Any protein that binds another must strip water from its partner's surface and offer something better in return: close packing for nonpolar groups, and hydrogen bonds for the polar groups it buries. Here that problem is posed by a 4Fe-4S dicluster domain-containing protein from Thermoprotei, possibly just one domain of it, and the candidate partner is a helical minibinder of 85 residues. Nothing below is measured in a laboratory, as every structure and every effect comes from computer prediction.

Target sequence: MQVQLFNSKLEVKIDNEKCDKCLICVKLCPTKAIYLKKDELEVNQDLCINCYGCVVVCPRKAIAIKRIDSVLGYCTLTI

Starting binder: DDIEELYKQINDANKKLAEVVAKKYDKISKKKYEQIIEVVIEATKVMKELIQVIKNKNDKKAKKIKKKMKKAIKKMKKLIKEIAA

Structure prediction before any mutation:
Amino acid sequence: MQVQLFNSKLEVKIDNEKCDKCLICVKLCPTKAIYLKKDELEVNQDLCINCYGCVVVCPRKAIAIKRIDSVLGYCTLTI
Amino acid sequence: DDIEELYKQINDANKKLAEVVAKKYDKISKKKYEQIIEVVIEATKVMKELIQVIKNKNDKKAKKIKKKMKKAIKKMKKLIKEIAA
Repeated sequence: MQVQLFNSKLEVKIDNEKCDKCLICVKLCPTKAIYLKKDELEVNQDLCINCYGCVVVCPRKAIAIKRIDSVLGYCTLTI
Repeated sequence: DDIEELYKQINDANKKLAEVVAKKYDKISKKKYEQIIEVVIEATKVMKELIQVIKNKNDKKAKKIKKKMKKAIKKMKKLIKEIAA
């Protein structure tokens, strides 16, 4: 069994103006892809597994997942 | 049919849950929202465990993680139905 955690089509975006810094998404993230740097939340897109958990839990709806229109962005999750 | 399918189902369920929560946010009670957070936290712990099973290639733990994945999917699907209703 092989799981390739790869995301080239989707990008997690955090609206730091809406964010109230509750850090629920940081504590939740299974790969620690979301972290706090200089009082702003940032995302390491390479660690993200696109589970959508952070989008669900954010009380300010500050997190969105958007499609990246990259010409090279086709990925297959192979398990 | 095993972990690959369940991994996809958990992600799809979380995506669907995010969609219904976004559409119904103003109608979701605080108690229901706390239930949603608890289920998402549980599913996230299962996904963390799945990542370790894959990295360690531990087939014995794979059966246990499949059971946890199925349970998380069932809970998320129940919440989706309750919120969408």

Each mutant is built on the best design so far and compared with it. All replacements are in the binder.

The first mutant combines Ala22→Ser in helix 1 with Thr44→Lys in helix 2, and the predicted effect is negative. Neither the starting design nor this mutant settles into a reliable position on the target, so there are no contacts from which to read a cause. The starting design stays.

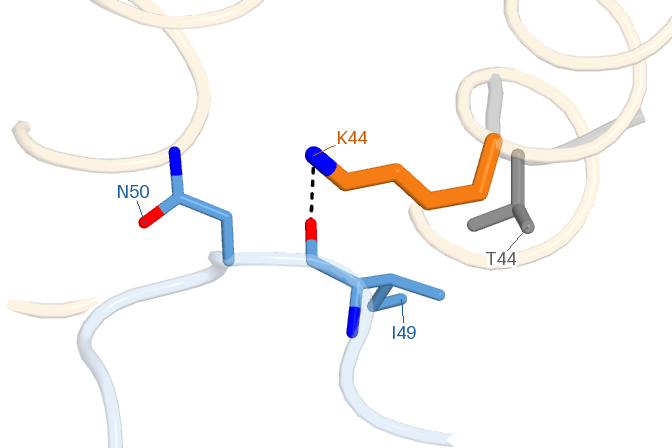
Thr44→Lys near target Ile49 and Asn50, with the old binder laid onto the new pose, the old side chain gray, the new one orange and target residues blue. Only one of the repeated predictions is pictured each time, with dashes for its possible hydrogen bonds; some don't hold up in repeat predictions, and the text doesn't count them.

Asn11→Gln in helix 1, together with Lys48→His in helix 2, is predicted to improve binding. A well-defined complex now appears, in which binder Gln11 hydrogen-bonds to the backbone of target Asn50 and binder His48 rests against target Pro30. Glutamine carries its amide one carbon farther than asparagine, and histidine offers a flat face to the proline ring. Either could matter, and both are carried forward.

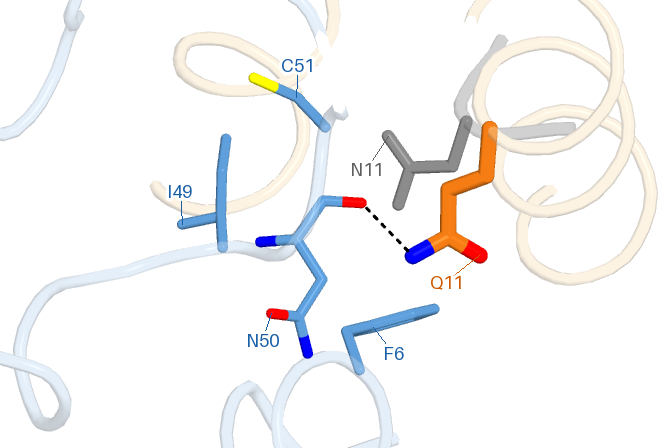
Asn11→Gln, with target Phe6, Ile49, Asn50 and Cys51.

With Ala22→His and Tyr33→Leu, predicted affinity is about unchanged. Binder Ala22 only grazed target Lys61, whereas histidine packs against target Val55 and Lys61 and forms hydrogen bonds with both. In helix 2, however, Tyr33 had a hydrogen bond to the backbone of target Val57, and leucine finds no lasting contact. A gain and a loss may be cancelling, and the pair is set aside.

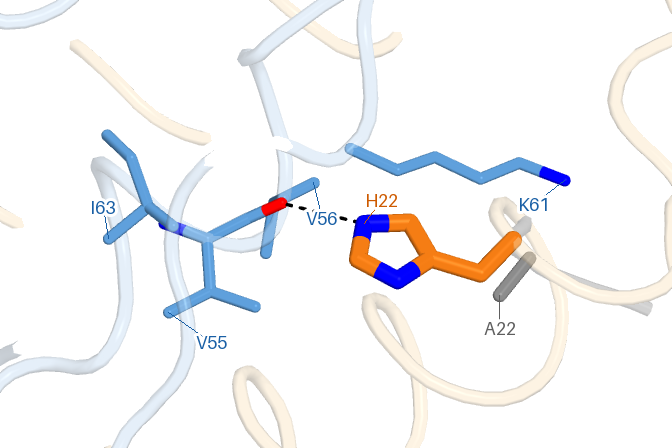
Ala22→His, with target Val55, Val56, Lys61 and Ile63.

Ala22→His on its own is expected to help. The ring again packs on target Val55 and Lys61 and hydrogen-bonds to the Val55 backbone, while the residue's own backbone bonds to Lys61. Binder Glu4 loses its contact with target Met1, evidently an affordable cost. Histidine seems to suit a spot that offers both nonpolar surface and a polar backbone group, and it is kept. The comparison also implies that Leu33 cancelled this benefit in the previous mutant.

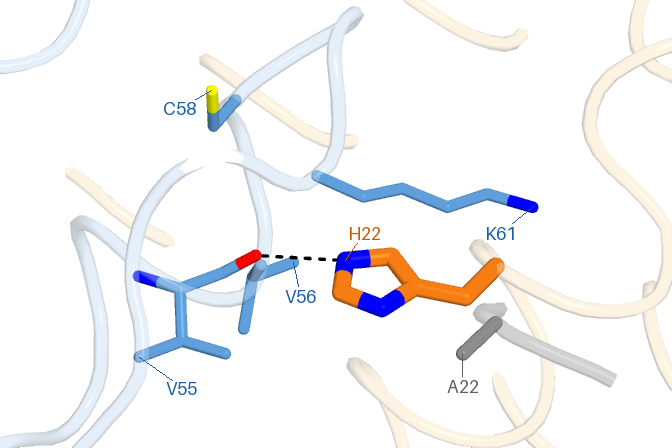
Ala22→His, with target Val55, Val56, Cys58 and Lys61.

Pairing Tyr33→Lys with Val40→Ile, both in helix 2, is predicted to impair binding severely. Binder Tyr33 had lain against target Ile24 as well as bonding to Val57, and binder Val40 had nestled among target Leu28, Gly53, Val56 and Val57. The mutant has no dependable pose and is dropped. A charge beside nonpolar residues could be responsible, as could an extra carbon in a snug space.

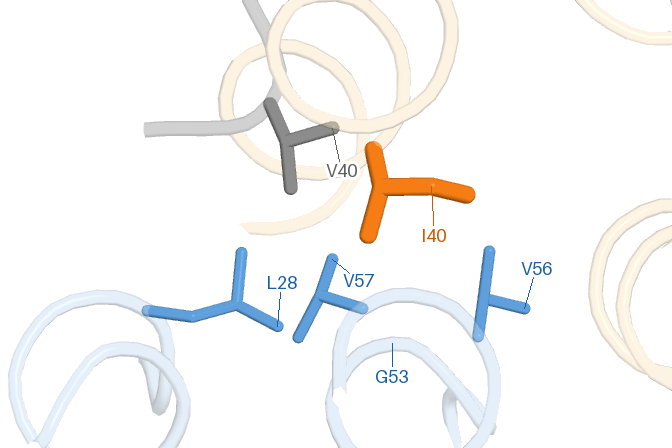
Val40→Ile, with target Leu28, Gly53, Val56 and Val57.

Lys15→Val and Tyr25→Phe, both in helix 1, leave predicted binding much as it was. Valine packs on target Tyr52 as lysine did, and phenylalanine takes over the contact with target Pro59. These contacts appear to need neither the lysine's charge nor the tyrosine's hydroxyl. The best design so far stands.

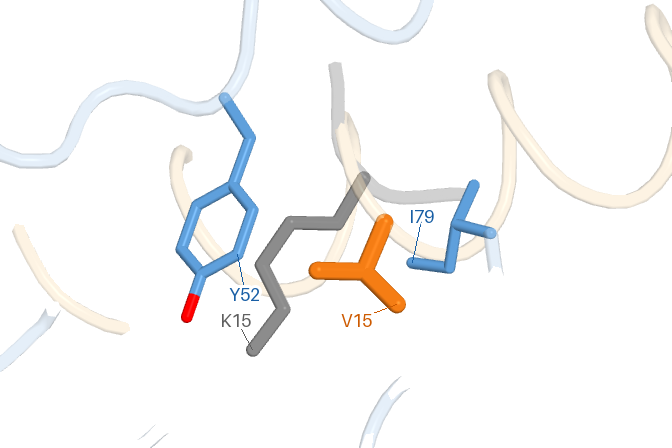
Lys15→Val, with target Tyr52 and Ile79.

Tyr25→Pro also has little predicted effect. The ring contact with target Pro59 disappears and the new proline merely brushes target Lys61, while binder Tyr33 gains packing on target Val57. Proline usually strains a helix, so the tolerance is surprising; perhaps position 25 contributes little, or the new packing compensates. The proline is not adopted.

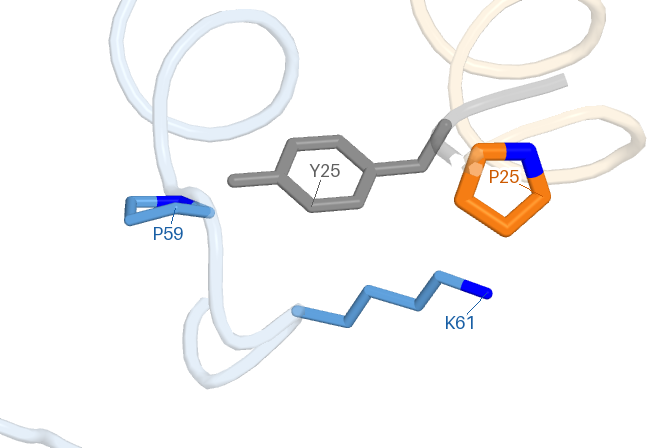
Tyr25→Pro, with target Pro59 and Lys61.

For Tyr33→Phe, the predicted effect is neutral. Removing the hydroxyl ends the hydrogen bond to target Val57, and the ring trades its contact with target Ile24 for packing on Val57 and Pro59. Since leucine seemed costly here, the aromatic ring probably matters more than the hydrogen bond. Tyrosine remains for now.

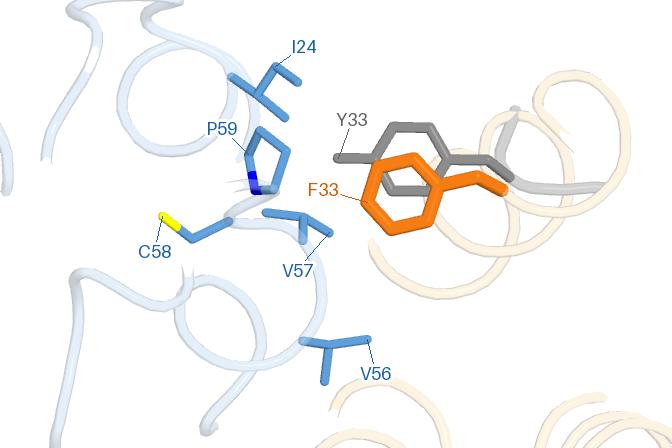
Tyr33→Phe, with target Ile24, Val56, Val57, Cys58 and Pro59.

Predicted affinity increases when Tyr25→Phe is combined with Ile41→Ala. Binder Phe25 still covers target Pro59, Ala41 in helix 2 still meets target Leu28, and binder Tyr33 adds packing on target Val57. Alanine favors helices, and its small size may let this one sit closer. Phe25 brought no gain in an earlier pair, which points toward Ala41 without isolating it. Both are retained.

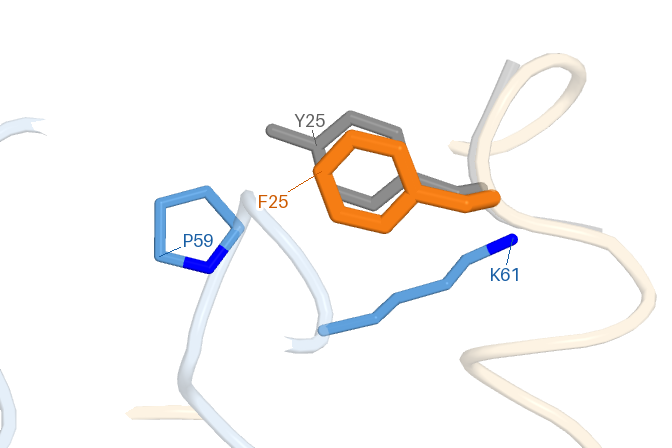
Tyr25→Phe, with target Pro59 and Lys61.

Tyr33→Phe with Lys77→Asp is expected neither to help nor to hurt. Phenylalanine again gives up the hydrogen bond and the contact with target Ile24, and lies on target Val57 and Pro59. Binder position 77, in helix 3, makes no steady contact with either charge, which fits the lack of response. Neither replacement is taken up.

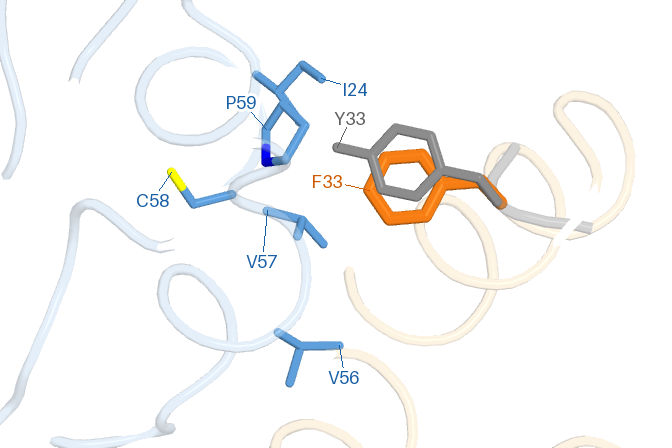
Tyr33→Phe, with target Ile24, Val56, Val57, Cys58 and Pro59.

The combination of Ile10→Ser, Tyr33→Phe, Thr44→Ala and Lys45→Thr is predicted to boost binding. In helix 2, Ala44 keeps threonine's packing on target Pro30 and Cys51, Thr45 skims Pro30 as lysine did, and Phe33 holds on to target Val57. Binder position 10 stays out of contact, but neighboring Gln11 gains packing on target Tyr52. Smaller side chains may allow a closer fit, though no single replacement can be credited. All of them enter the best design so far.

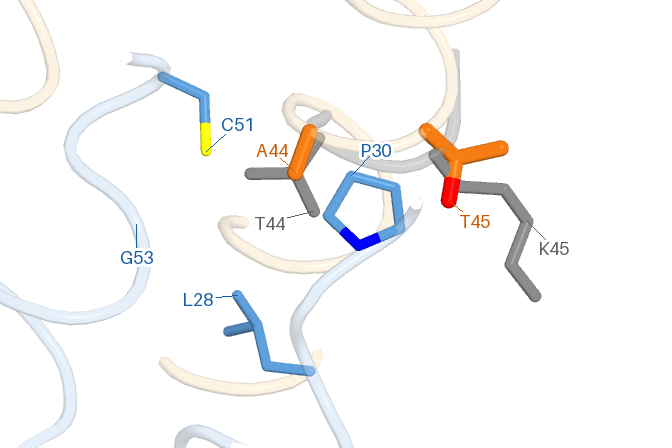
Thr44→Ala and Lys45→Thr, with target Leu28, Pro30, Cys51 and Gly53.

Predicted affinity decreases with Tyr7→Leu, Lys8→Tyr, His22→Asn and Phe25→Tyr, all in helix 1. Leucine cannot supply the hydrogen bond from binder Tyr7 to the backbone of target Ile49. Asn22 still engages target Lys61 but lets go of target Val55, as does binder Ala18. In exchange, Tyr8 only brushes target Leu5, while Tyr25 adds a bond to the backbone of target Pro59 and packing on Lys61. The losses seem to outweigh these gains, and the mutant is discarded.

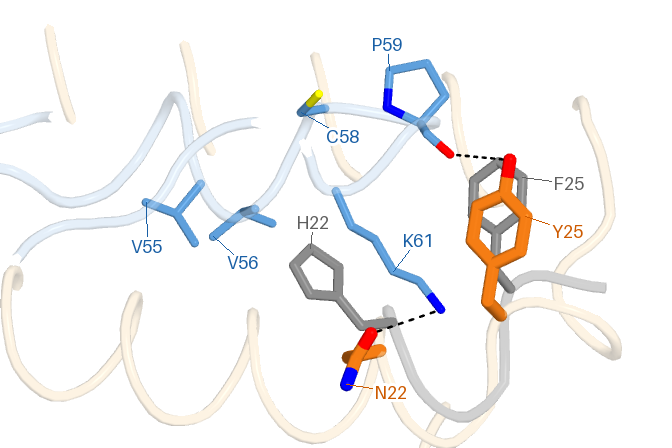
His22→Asn and Phe25→Tyr, with target Val55, Val56, Cys58, Pro59 and Lys61.

Lys15→Val plus His48→Ser makes no appreciable difference to predicted binding. Valine once more preserves the packing on target Tyr52. Binder His48 had touched target Pro30 and Thr31, and serine keeps only Pro30, so a ring is apparently not essential there. Lys15 and His48 stay.

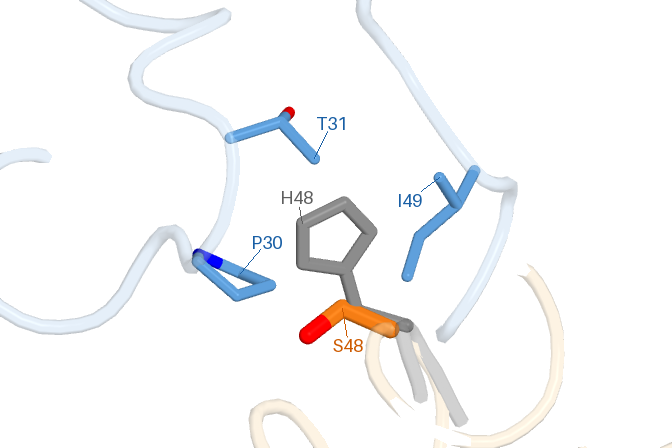
His48→Ser, with target Pro30, Thr31 and Ile49.

Tyr7→Val with Leu17→Asp is expected to hurt. The bond from binder position 7 to target Ile49 is lost again, and aspartate abandons leucine's packing on target Val56, a poor neighbor for a carboxylate. Other contacts along helix 1 shift: Gln11 leaves target Tyr52 for Ile49 and Asn50, and Val21 picks up target Val56 as Asn14 loses it. Either replacement could be to blame, and neither is kept.

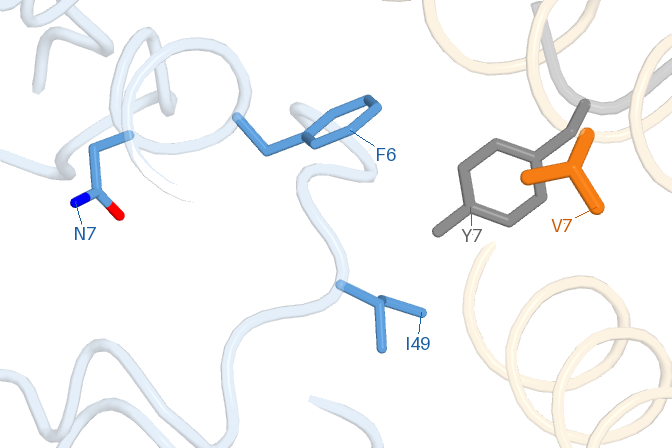
Tyr7→Val, with target Phe6, Asn7 and Ile49.

The predicted effect of Val39→Thr is negligible. Although it adjoins the closely packed Val40 in helix 2, binder position 39 has no stable contact before or after. Exchanging a methyl for a hydroxyl there gives the target nothing to respond to, and valine is left in place.

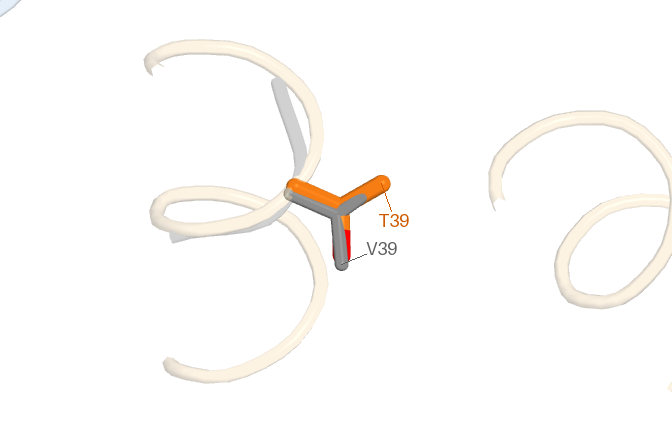
Val39→Thr, with no target residue close enough to be drawn.

Asp1→Ser and Ala85→Ser, at the binder's two ends, have a positive predicted effect. Neither position holds a contact with the target before or after, so the contacts do not explain the gain. Both serines are carried forward.

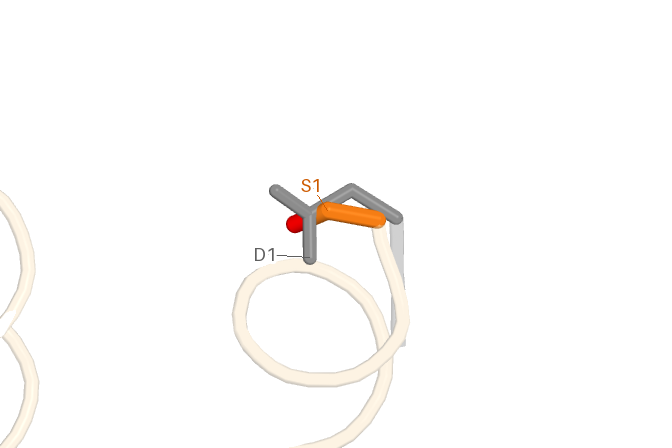
Asp1→Ser, with no target residue near enough to appear.

Ile36→Thr together with Val40→Met is predicted to diminish binding sharply. Binder position 36 hardly reaches target Val56 in either form. Methionine keeps target Val56 and Val57 but loses Leu28 and Gly53, suggesting that its long chain does not fit where valine did. Helix 1 changes too: Gln11 and Asn14 come off target Tyr52, Asn14 also leaves Val56, and Tyr7 and Lys8 meet target Phe6. Both mutants that enlarge Val40 fare badly, though each has a second replacement. This one is rejected.

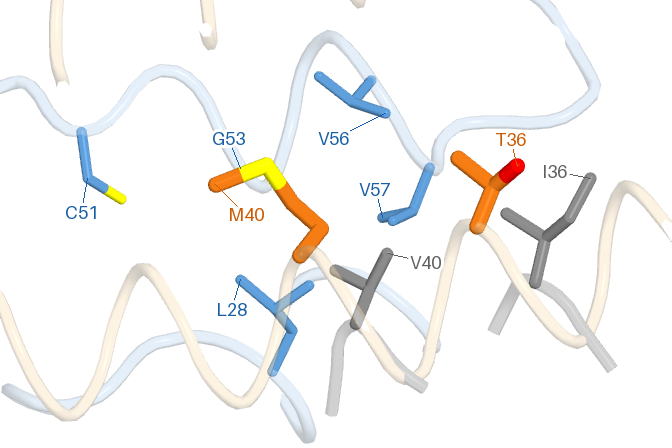
Val40→Met and Ile36→Thr, with target Leu28, Cys51, Gly53, Val56 and Val57.

With Ala18→Gln and His22→Arg, predicted affinity decreases steeply. Binder Ala18 had fitted against target Val55 and Val56, next to the packing and hydrogen bonds of His22, and now no reliable pose remains. Glutamine may be too large and polar for that space, or arginine may be repelled by target Lys61. The mutant is not retained.

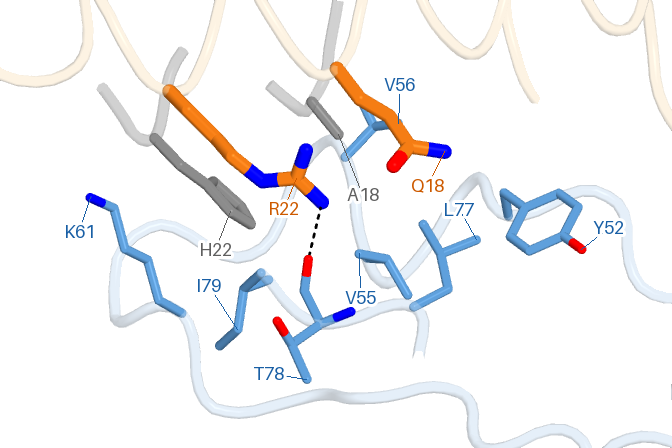
His22→Arg and Ala18→Gln, with target residues including Tyr52, Val55, Val56 and Lys61.

The best design overall is therefore the one that acquired the terminal serines. It has a confidently modelled interface and is predicted to bind far better than the start.

Final binder: SDIEELYKQSQDANKKLAEVVHKKFDKISKKKFEQIIEVVAEAATVMHELIQVIKNKNDKKAKKIKKKMKKAIKKMKKLIKEIAS

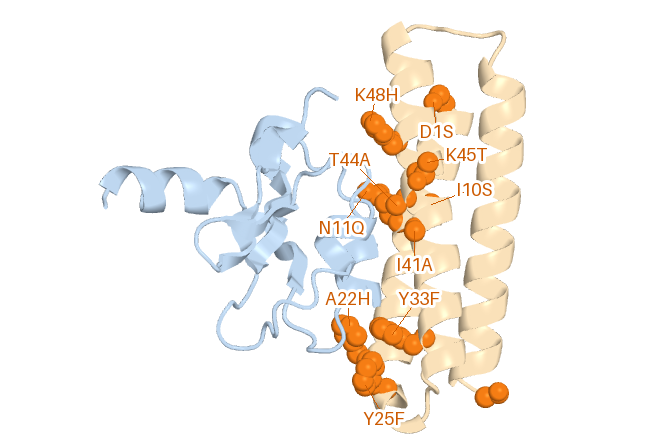
The whole final complex, with the target pale blue, the binder pale orange and side chains that differ from the start as orange spheres.

For this target, the predictions favor two helices that cover a nonpolar patch and hydrogen-bond to the backbone beside it. On binder helix 1, Tyr7, Gln11, Asn14 and His22 provide polar groups that reach the backbone of target Ile49, Asn50, Cys51 and Val55, respectively, with His22 the only replacement shown to help by itself. Among them, nonpolar Leu17 and small Ala18 cover target Val56. On binder helix 2, the predictions favor an aromatic ring at 33 over target Val57, a compact valine at 40 against target Leu28 and Gly53, and alanines at 41 and 44 facing target Leu28 and Pro30. Binder Ile37, Met47 and Ile51 complete the nonpolar face, although they are untested.

Binder positions 15, 25 and 48 touch the target but tolerate quite different side chains. The predictions argue against leucine or lysine at 33, larger residues at 18 or 40, a charge at 17, and giving up Tyr7 or His22, with the caution that most of these warnings come from mutants carrying more than one replacement.